Client: The site I want to cover mixes an aromatic-rich helix with loops carrying polar groups and exposed backbone. How does one small binder suit both the greasy and the polar parts? The target is a carboxypeptidase regulatory-like domain-containing protein from Alcaligenaceae.

Target sequence: MQKTYHFDPKVIKQFMLTSAIAFGLYAGTQNMVQAQVQPQTYNQSNESIQYITGGFGNSEQNEIKAQSSNYNVHLTFADNAGAYLGNVQVVVTNQHNQSVFEASDTGPLLYIKLPDGTYNLKATYNNQTQSNTFRLQGNARVSNVIRWAPGN

Starting binder, a 90-residue minibinder: SEEAKKIYQEILKILEQIYRKLRQIMQALRVIQKELEKMYKEAKEDGDDDEAEQVEFLLNIVNTYISIVSDIIIALFAMHFATQQAADNQ

This is the structural model for those sequences.
């Protein structure tokens, strides 16, 4: 028995409206010379976490590095051959195993401003997860290069 | 040598332009994904299984496109690295 889908007009309208807005913003920016890297905010309950990510090519990397003093966690994603990697999924948890920061599509650079505390960061690239724990206190800054094996 | 290096540098600029377009497409797909996830959650909370099934179908399609664009972006990073090495060897 073959399934037949009847789409509710409300669902189709919402999907088409959201898609038109999302792609309309894309089309509206086609005349601008930019994929400008901007600070972003991750919001969770009572917390607002600032971060910046990107760095495809030298110009974009320089834009991010120029803002490095605003962030106390500086991450770079690369393979063992030295290639920079993007599309890294990141999750940061506190000592209570609560997620305090999540971002998709990050890299090769990811800079985060986190409050003082002890954190575990998990970074996933190509279904392979790297994990490390770090502590931030006072003016401490963490800088790390996270590496994966090159693809075949 | 000087001419070959200029050609590789032009290729790097083209790759960066393609990347920017794909990044914008990915951002749009993520906006659509988040709205569909919200609609799915609301349909399940309302007990509207027919709406939830319809939204899940659309969400699977969007997630497939996200996966495809992600793979292309990964390939762009590899192409950029190889092109940069070729330029550096000139």
């Amino acid at each position: 028995m073959q399934k037949t889908y009847h789409f509710d007009p409300k669902v189709i309208k919402q999907f088409m409206l959201t898609s038109a807005i999302a792609f309309g913003l894309y089309a509206g920016t086609q005349n601008m010379v930019q994929a400008q890297v901007q600070p972003q905010t991750y919001n969770q309950s009572n917390e607002s976490i600032q971060y910046i990510t990107g760095g495809f090519g030298n110009s974009e990397q320089n834009e991010i590095k120029a803002q490095s003093s605003n962030y106390n966690v500086h991450l770079t994603f690369a393979d063992n051959a030295g290639a920079y990697l993007g599309n890294v999924q990141v999750v940061v948890t506190n000592q209570h195993n609560q997620s305090v920061f999540e971002a998709s599509d990050t890299g090769p650079l990811l800079y985060i401003k986190l409050p003082d505390g002890t954190y575990n960061l998990k970074a996933t690239y190509n279904n392979q997860t790297q994990s490390n724990t770090f502590r931030l206190q006072g003016n401490a800054r963490v800088s790390n290069v996270i590496r994966w094996a090159p693809g075949n | 040598s000087e001419e070959a290096k200029k050609i590789y540098q032009e290729i790097l600029k083209i790759l960066e332009q393609i990347y920017r377009k794909l990044r914008q497409i990915m951002q749009a797909l993520r906006v659509i994904q988040k709205e569909l996830e919200k609609m799915y959650k609301e349909a399940k909370e309302d007990g509207d299984d027919d709406e939830a099934e319809q939204v899940e179908f659309l969400l699977n399609i969007v997630n497939t496109y996200i996966s495809i664009v992600s793979d292309i972006i990964i390939a762009l990073f590899a192409m950029h690295f190889a092109t940069q090495q070729a330029a550096d060897n000139q």

Consultant: We can take it a mutation at a time, comparing each variant with its parent, the best design so far. Every structure here, and every verdict on whether binding rises, falls or holds, is computed rather than measured.

Client: In the binder's first helix, E16 rests against target F56. Does E to R at position 16 make a better or a worse binder?

Consultant: A worse one, by prediction, so the parent stays. R16 still meets F56, but the pose shifts, and binder A28 and V31 lose their hold on the target helix. The longer, oppositely charged side chain may be hard to fit without moving the whole binder.

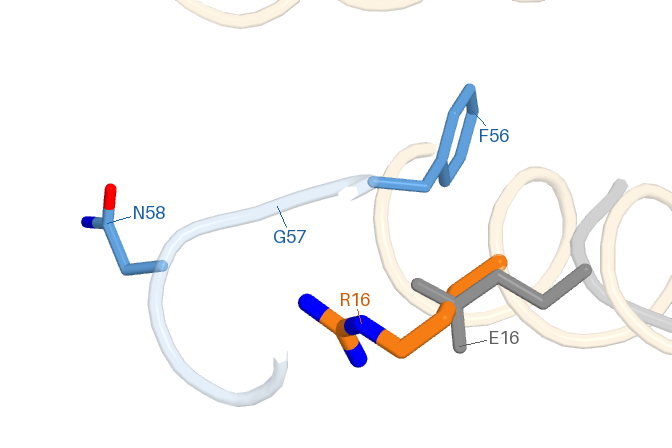
E to R at binder position 16 near target F56, G57 and N58, with the old side chain gray, the new one orange and target residues blue. Throughout, dashed lines are the polar contacts of just the one model drawn; the text follows the consensus of the predictions, so the two can differ.

Client: On the same helix, binder K21 hydrogen bonds to target Q30. Say whether K to R at position 21 raises binding.

Consultant: It doesn't; predicted binding is about flat, and K21 stays. The arginine only grazes target Y26 and Q30, which suggests the hydrogen bond contributes little.

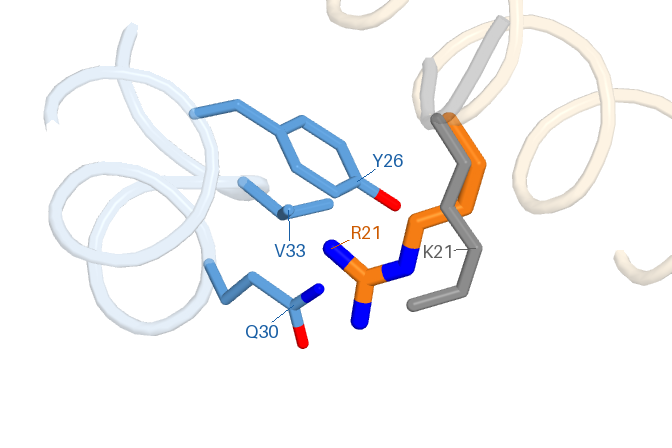
K to R at binder position 21, with target Y26, Q30 and V33.

Client: Binder E35, also in the first helix, hydrogen bonds to target Q14 and leans on T18. True or false: with E to T at position 35, it no longer binds as well as the parent.

Consultant: False; it is predicted to bind about as well, and the parent is retained. T35 keeps the T18 contact without reaching Q14, so that bond also seems dispensable.

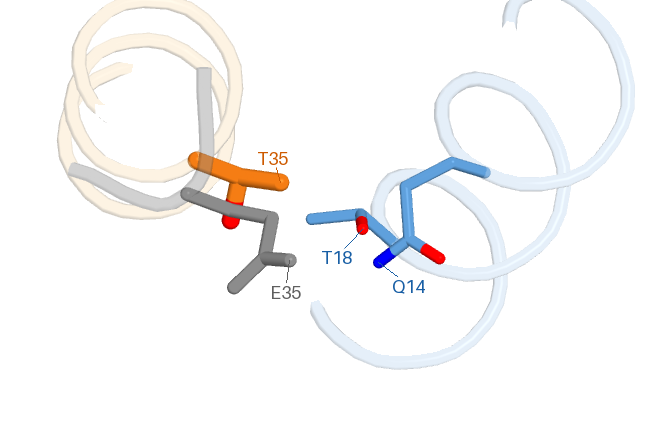
E to T at binder position 35, with target Q14 and T18.

Client: In the second helix, binder F77 lies against target F56, G86 and P108. With F to S at position 77, does the variant still hold on as well?

Consultant: No, it is expected to hold on less well, and is dropped. S77 merely brushes target F56, Y84 and G86, while contacts elsewhere rearrange. Serine probably gives up the ring's packing and is too short to offer much in return.

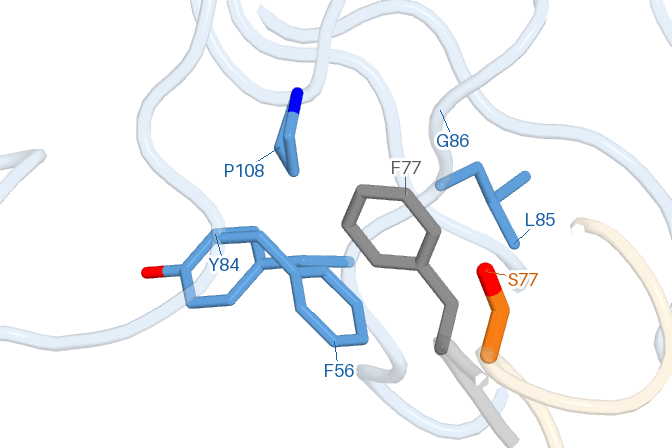
F to S at binder position 77, with target F56, Y84, L85, G86 and P108.

Client: Say we replace that same ring differently, with F to N at position 77. Gain, loss, or no real change?

Consultant: A predicted gain, and this becomes the parent. N77 sits against target L85 and hydrogen bonds to Y125 and the backbone of G86. Binder R20 also gains a salt bridge to target E60, and binder M26 reaches target D105. Serine produces much of the same rearrangement, so the likely difference is the amide, which reaches polar partners that serine misses and phenylalanine cannot satisfy.

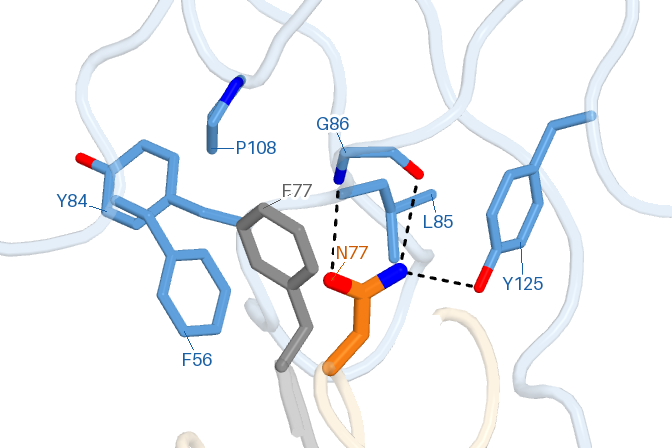
F to N at binder position 77, with target F56, L85, G86, P108 and Y125.

Client: Binder D50, in the second helix, has no lasting contact with the target. Is the binder better or worse for D to E at position 50?

Consultant: Neither; it stays comparable in the model, and D50 remains. The glutamate finds no partner either, as you might expect of a slight lengthening away from the interface.

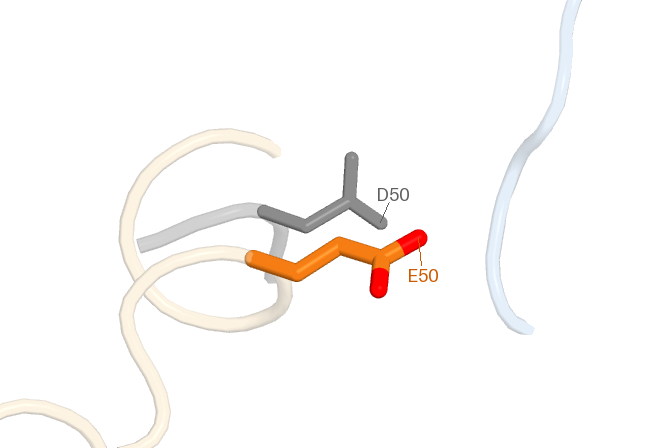
D to E at binder position 50, with no target residue close enough to draw.

Client: In the current parent, binder K21 no longer touches the target consistently. Say whether K to A at position 21 raises binding.

Consultant: It doesn't; computed binding is roughly level, so the parent stands. Alanine makes no steady contact either. With lysine, arginine and alanine all comparable, this position appears to matter little.

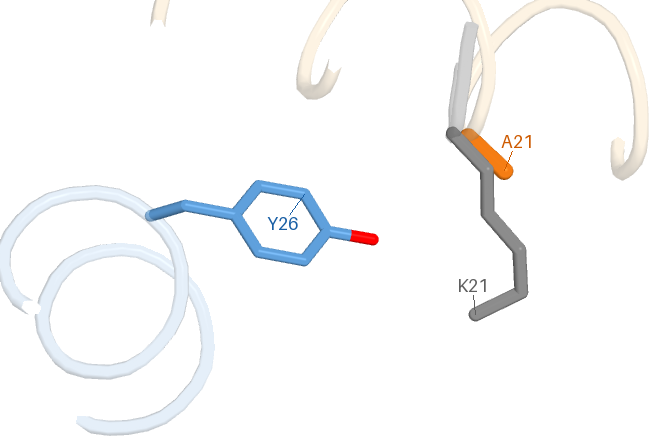
K to A at binder position 21, with target Y26.

Client: Binder A28, in the first helix, nestles against target A22 and F23. True or false: A to Y at position 28 leaves it binding less well.

Consultant: False; the prediction is about the same, and we keep A28. Yet the tyrosine finds no stable contact, binder V31 loses target A22, and binder I32 loses target T18 and S19. The contacts don't explain why those losses cost so little.

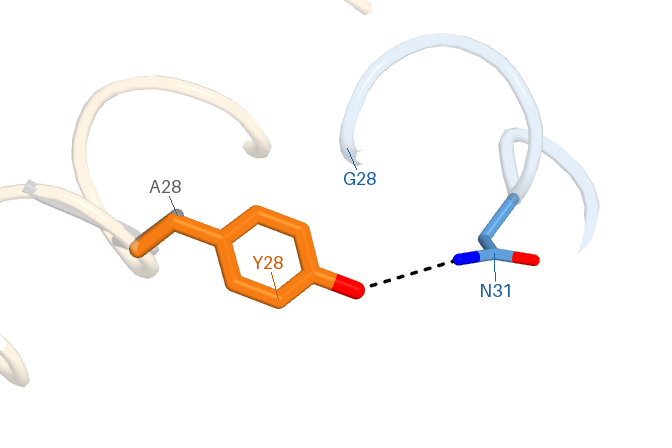
A to Y at binder position 28, with the old binder laid onto the new pose and target G28 and N31 drawn.

Client: Nearby, binder M26 lies against target D105. With M to N at position 26, does the variant hold on as well as before?

Consultant: Yes, and it is predicted to hold better, making it the new parent. N26 hydrogen bonds to D105, and binder L29 now meets target F23. An amide that donates a hydrogen bond plausibly suits a carboxylate better than a greasy methionine does.

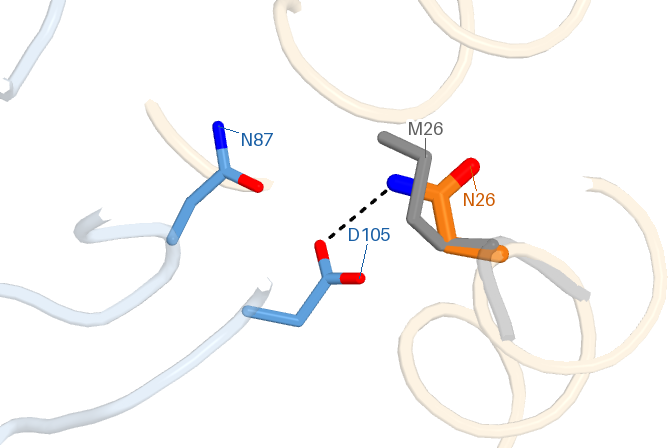
M to N at binder position 26, with target N87 and D105.

Client: Binder R20, in the first helix, touches target E60 and forms a salt bridge with it. Say we introduce R to H at position 20. Gain, loss, or no real change?

Consultant: A computed gain, and it is carried forward. H20 hydrogen bonds to E60. Around target D105, binder R23 gains a backbone hydrogen bond and binder R30 adds packing, though binder N26 loses its bond. The shorter histidine may let this helix settle more favorably, so the benefit could be indirect.

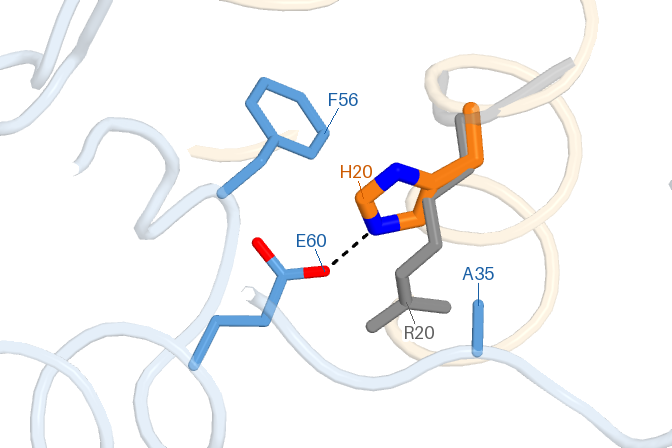
R to H at binder position 20, with target A35, F56 and E60.

Client: Binder L76, in the second helix, only skims target F56. Does L to K at position 76 give a better or a worse binder?

Consultant: A far worse one, in the prediction, and it is discarded. No reliable bound arrangement emerges, so there are no new contacts to read. Leucine may support the binder's own packing or a nonpolar patch beside F56, where a charge would be costly.

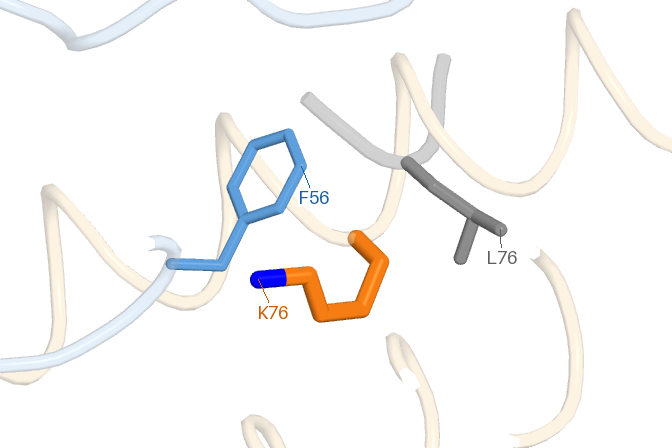
L to K at binder position 76, with target F56.

Client: On that helix, binder S70 hydrogen bonds to target N87. Say whether S to M at position 70 raises binding.

Consultant: It doesn't; it lowers predicted binding sharply, so S70 stays. M70 hardly reaches N87, and packing disappears between binder R30 and target D105, and between binder F57 and target Y5. Methionine lacks the hydroxyl and is probably too bulky here.

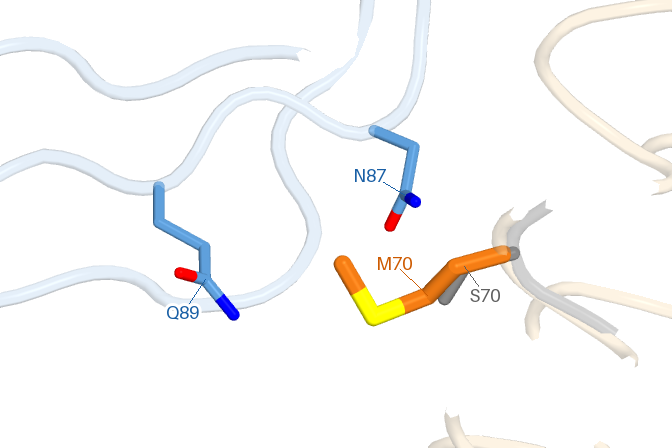
S to M at binder position 70, with target N87 and Q89.

Client: Back to binder L76 and its light touch on target F56. True or false: with L to D at position 76, it no longer binds as well.

Consultant: True, it is modelled to bind far less well, and leucine stays. D76 still skims F56, but the pose moves, and binder A28, L29 and V31 lose contacts with the target helix. Both charges fare badly, suggesting the position needs nonpolar character despite its slight contact.

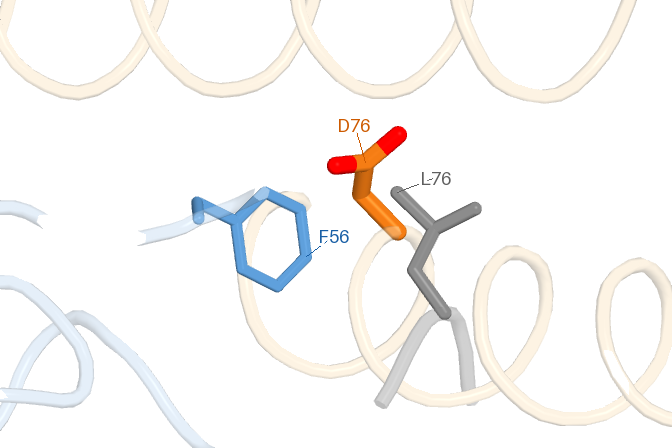
L to D at binder position 76, with target F56.

Client: Binder I32, in the first helix, sits among target F15, T18, S19, A22 and F23. With I to V at position 32, does the variant hold on as well?

Consultant: Yes, about as well by prediction, and the parent is unchanged. V32 keeps F15, T18 and S19 but no longer reaches A22 or F23, while binder E35 adds packing against target Q14. A smaller branched hydrophobe apparently covers enough of the patch.

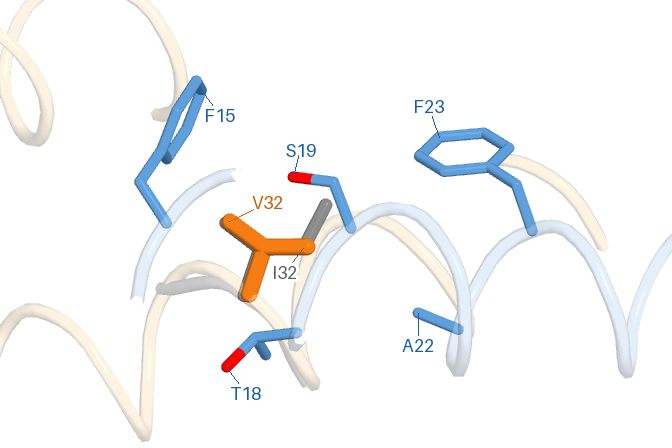
I to V at binder position 32, with target F15, T18, S19, A22 and F23.

Client: Binder Q54, in the second helix, touches target F7 and hydrogen bonds to the backbone of D8. Say we make Q to S at position 54. Gain, loss, or no real change?

Consultant: No real change is predicted, and Q54 remains. Serine keeps neither contact, and binder L29 slips off target F23. The glutamine's contacts seem to add little.

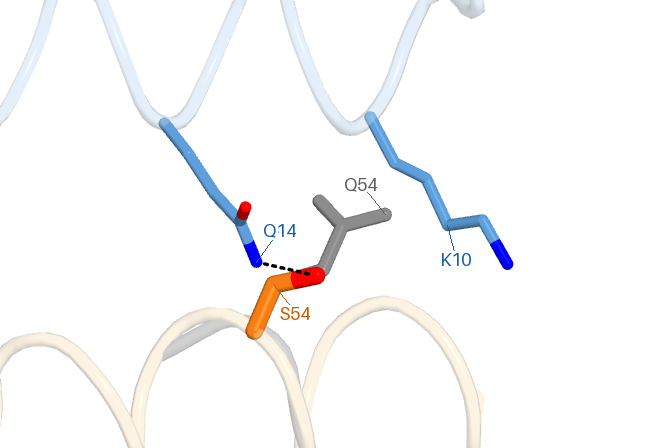
Q to S at binder position 54, with the old binder laid onto the new pose and target K10 and Q14 drawn.

Client: Further along, binder H80 rests on target F56. Better or worse with H to L at position 80?

Consultant: Much worse, as modelled, so H80 stays. The variant has no convincing placement on the target. Histidine's flat, polar ring may suit F56 in a way that branched leucine cannot, though no new contacts are available to confirm that.

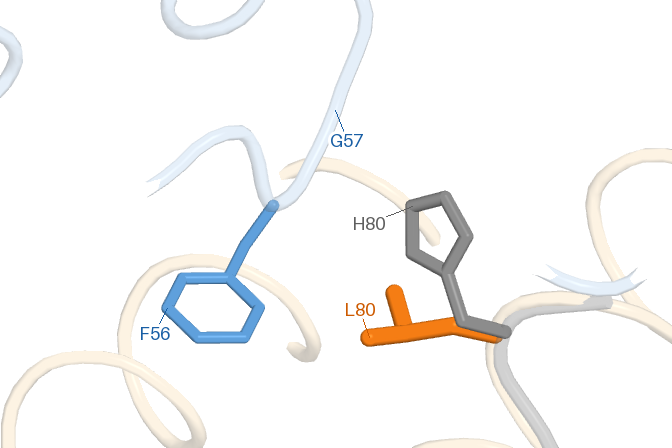
H to L at binder position 80, with target F56 and G57.

Client: Binder L15, in the first helix, now makes only glancing contact with target F56. Say whether L to I at position 15 raises binding.

Consultant: It doesn't; expected binding is about even, and L15 is kept. Isoleucine sits more fully against F56, but the two similar hydrophobes seem interchangeable here.

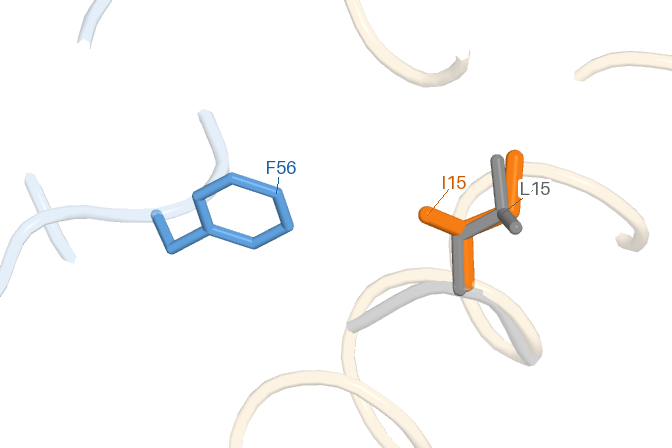
L to I at binder position 15, with target F56.

Client: Binder F81, in the second helix, covers target A81, G82 and A83. True or false: F to T at position 81 leaves it binding less well.

Consultant: True, it is predicted to bind far less well, and is set aside. T81 reaches only A83. Those small loop residues probably offer a shallow surface that a broad ring covers and threonine cannot.

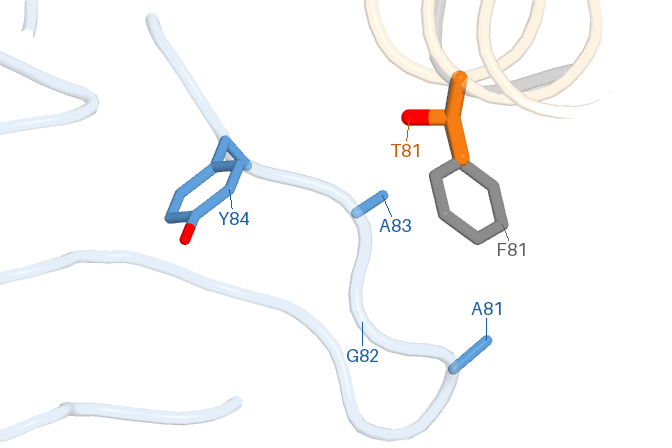
F to T at binder position 81, with target A81, G82, A83 and Y84.

Client: Which design comes out best overall?

Consultant: The one carrying F to N at position 77, M to N at position 26 and R to H at position 20. It is predicted to bind far better than the start, with a confidently modelled interface.

Final binder: SEEAKKIYQEILKILEQIYHKLRQINQALRVIQKELEKMYKEAKEDGDDDEAEQVEFLLNIVNTYISIVSDIIIALNAMHFATQQAADNQ

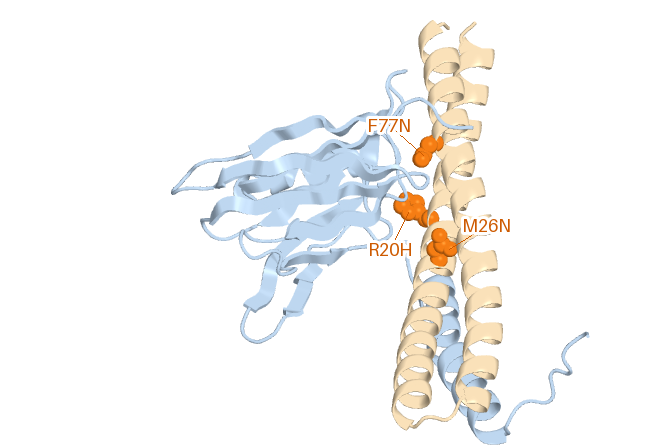
The whole final complex, with the target pale blue, the binder pale orange and side chains that differ from the start as orange spheres.

Client: So what does this target want from a binder?

Consultant: Along the target helix from F15 to F23, the predictions favor a nonpolar face, supplied by binder A28, L29, V31, I32 and L36, with some latitude at 28 and 32. Binder F57 and L58 cover target F7.

The loops appear more demanding. Around target F56, the favored binder residues are glutamate over arginine at 16, a nonpolar side chain at 76 and histidine over leucine at 80. A broad ring at binder 81 suits target A81 to A83. Polar partners belong at binder 70, where serine meets target N87, and 77, where asparagine bonds to target G86 and Y125. Facing target E60 and D105, the predictions favor histidine at binder 20 and asparagine at 26, with binder R23 and R30 engaging D105 in the final model.

Avoid either charge at binder 76, a bulky nonpolar residue at 70, and shrinking 77 to serine or 81 to threonine. The mutations tried at binder 15, 21, 35, 50 and 54 make little predicted difference.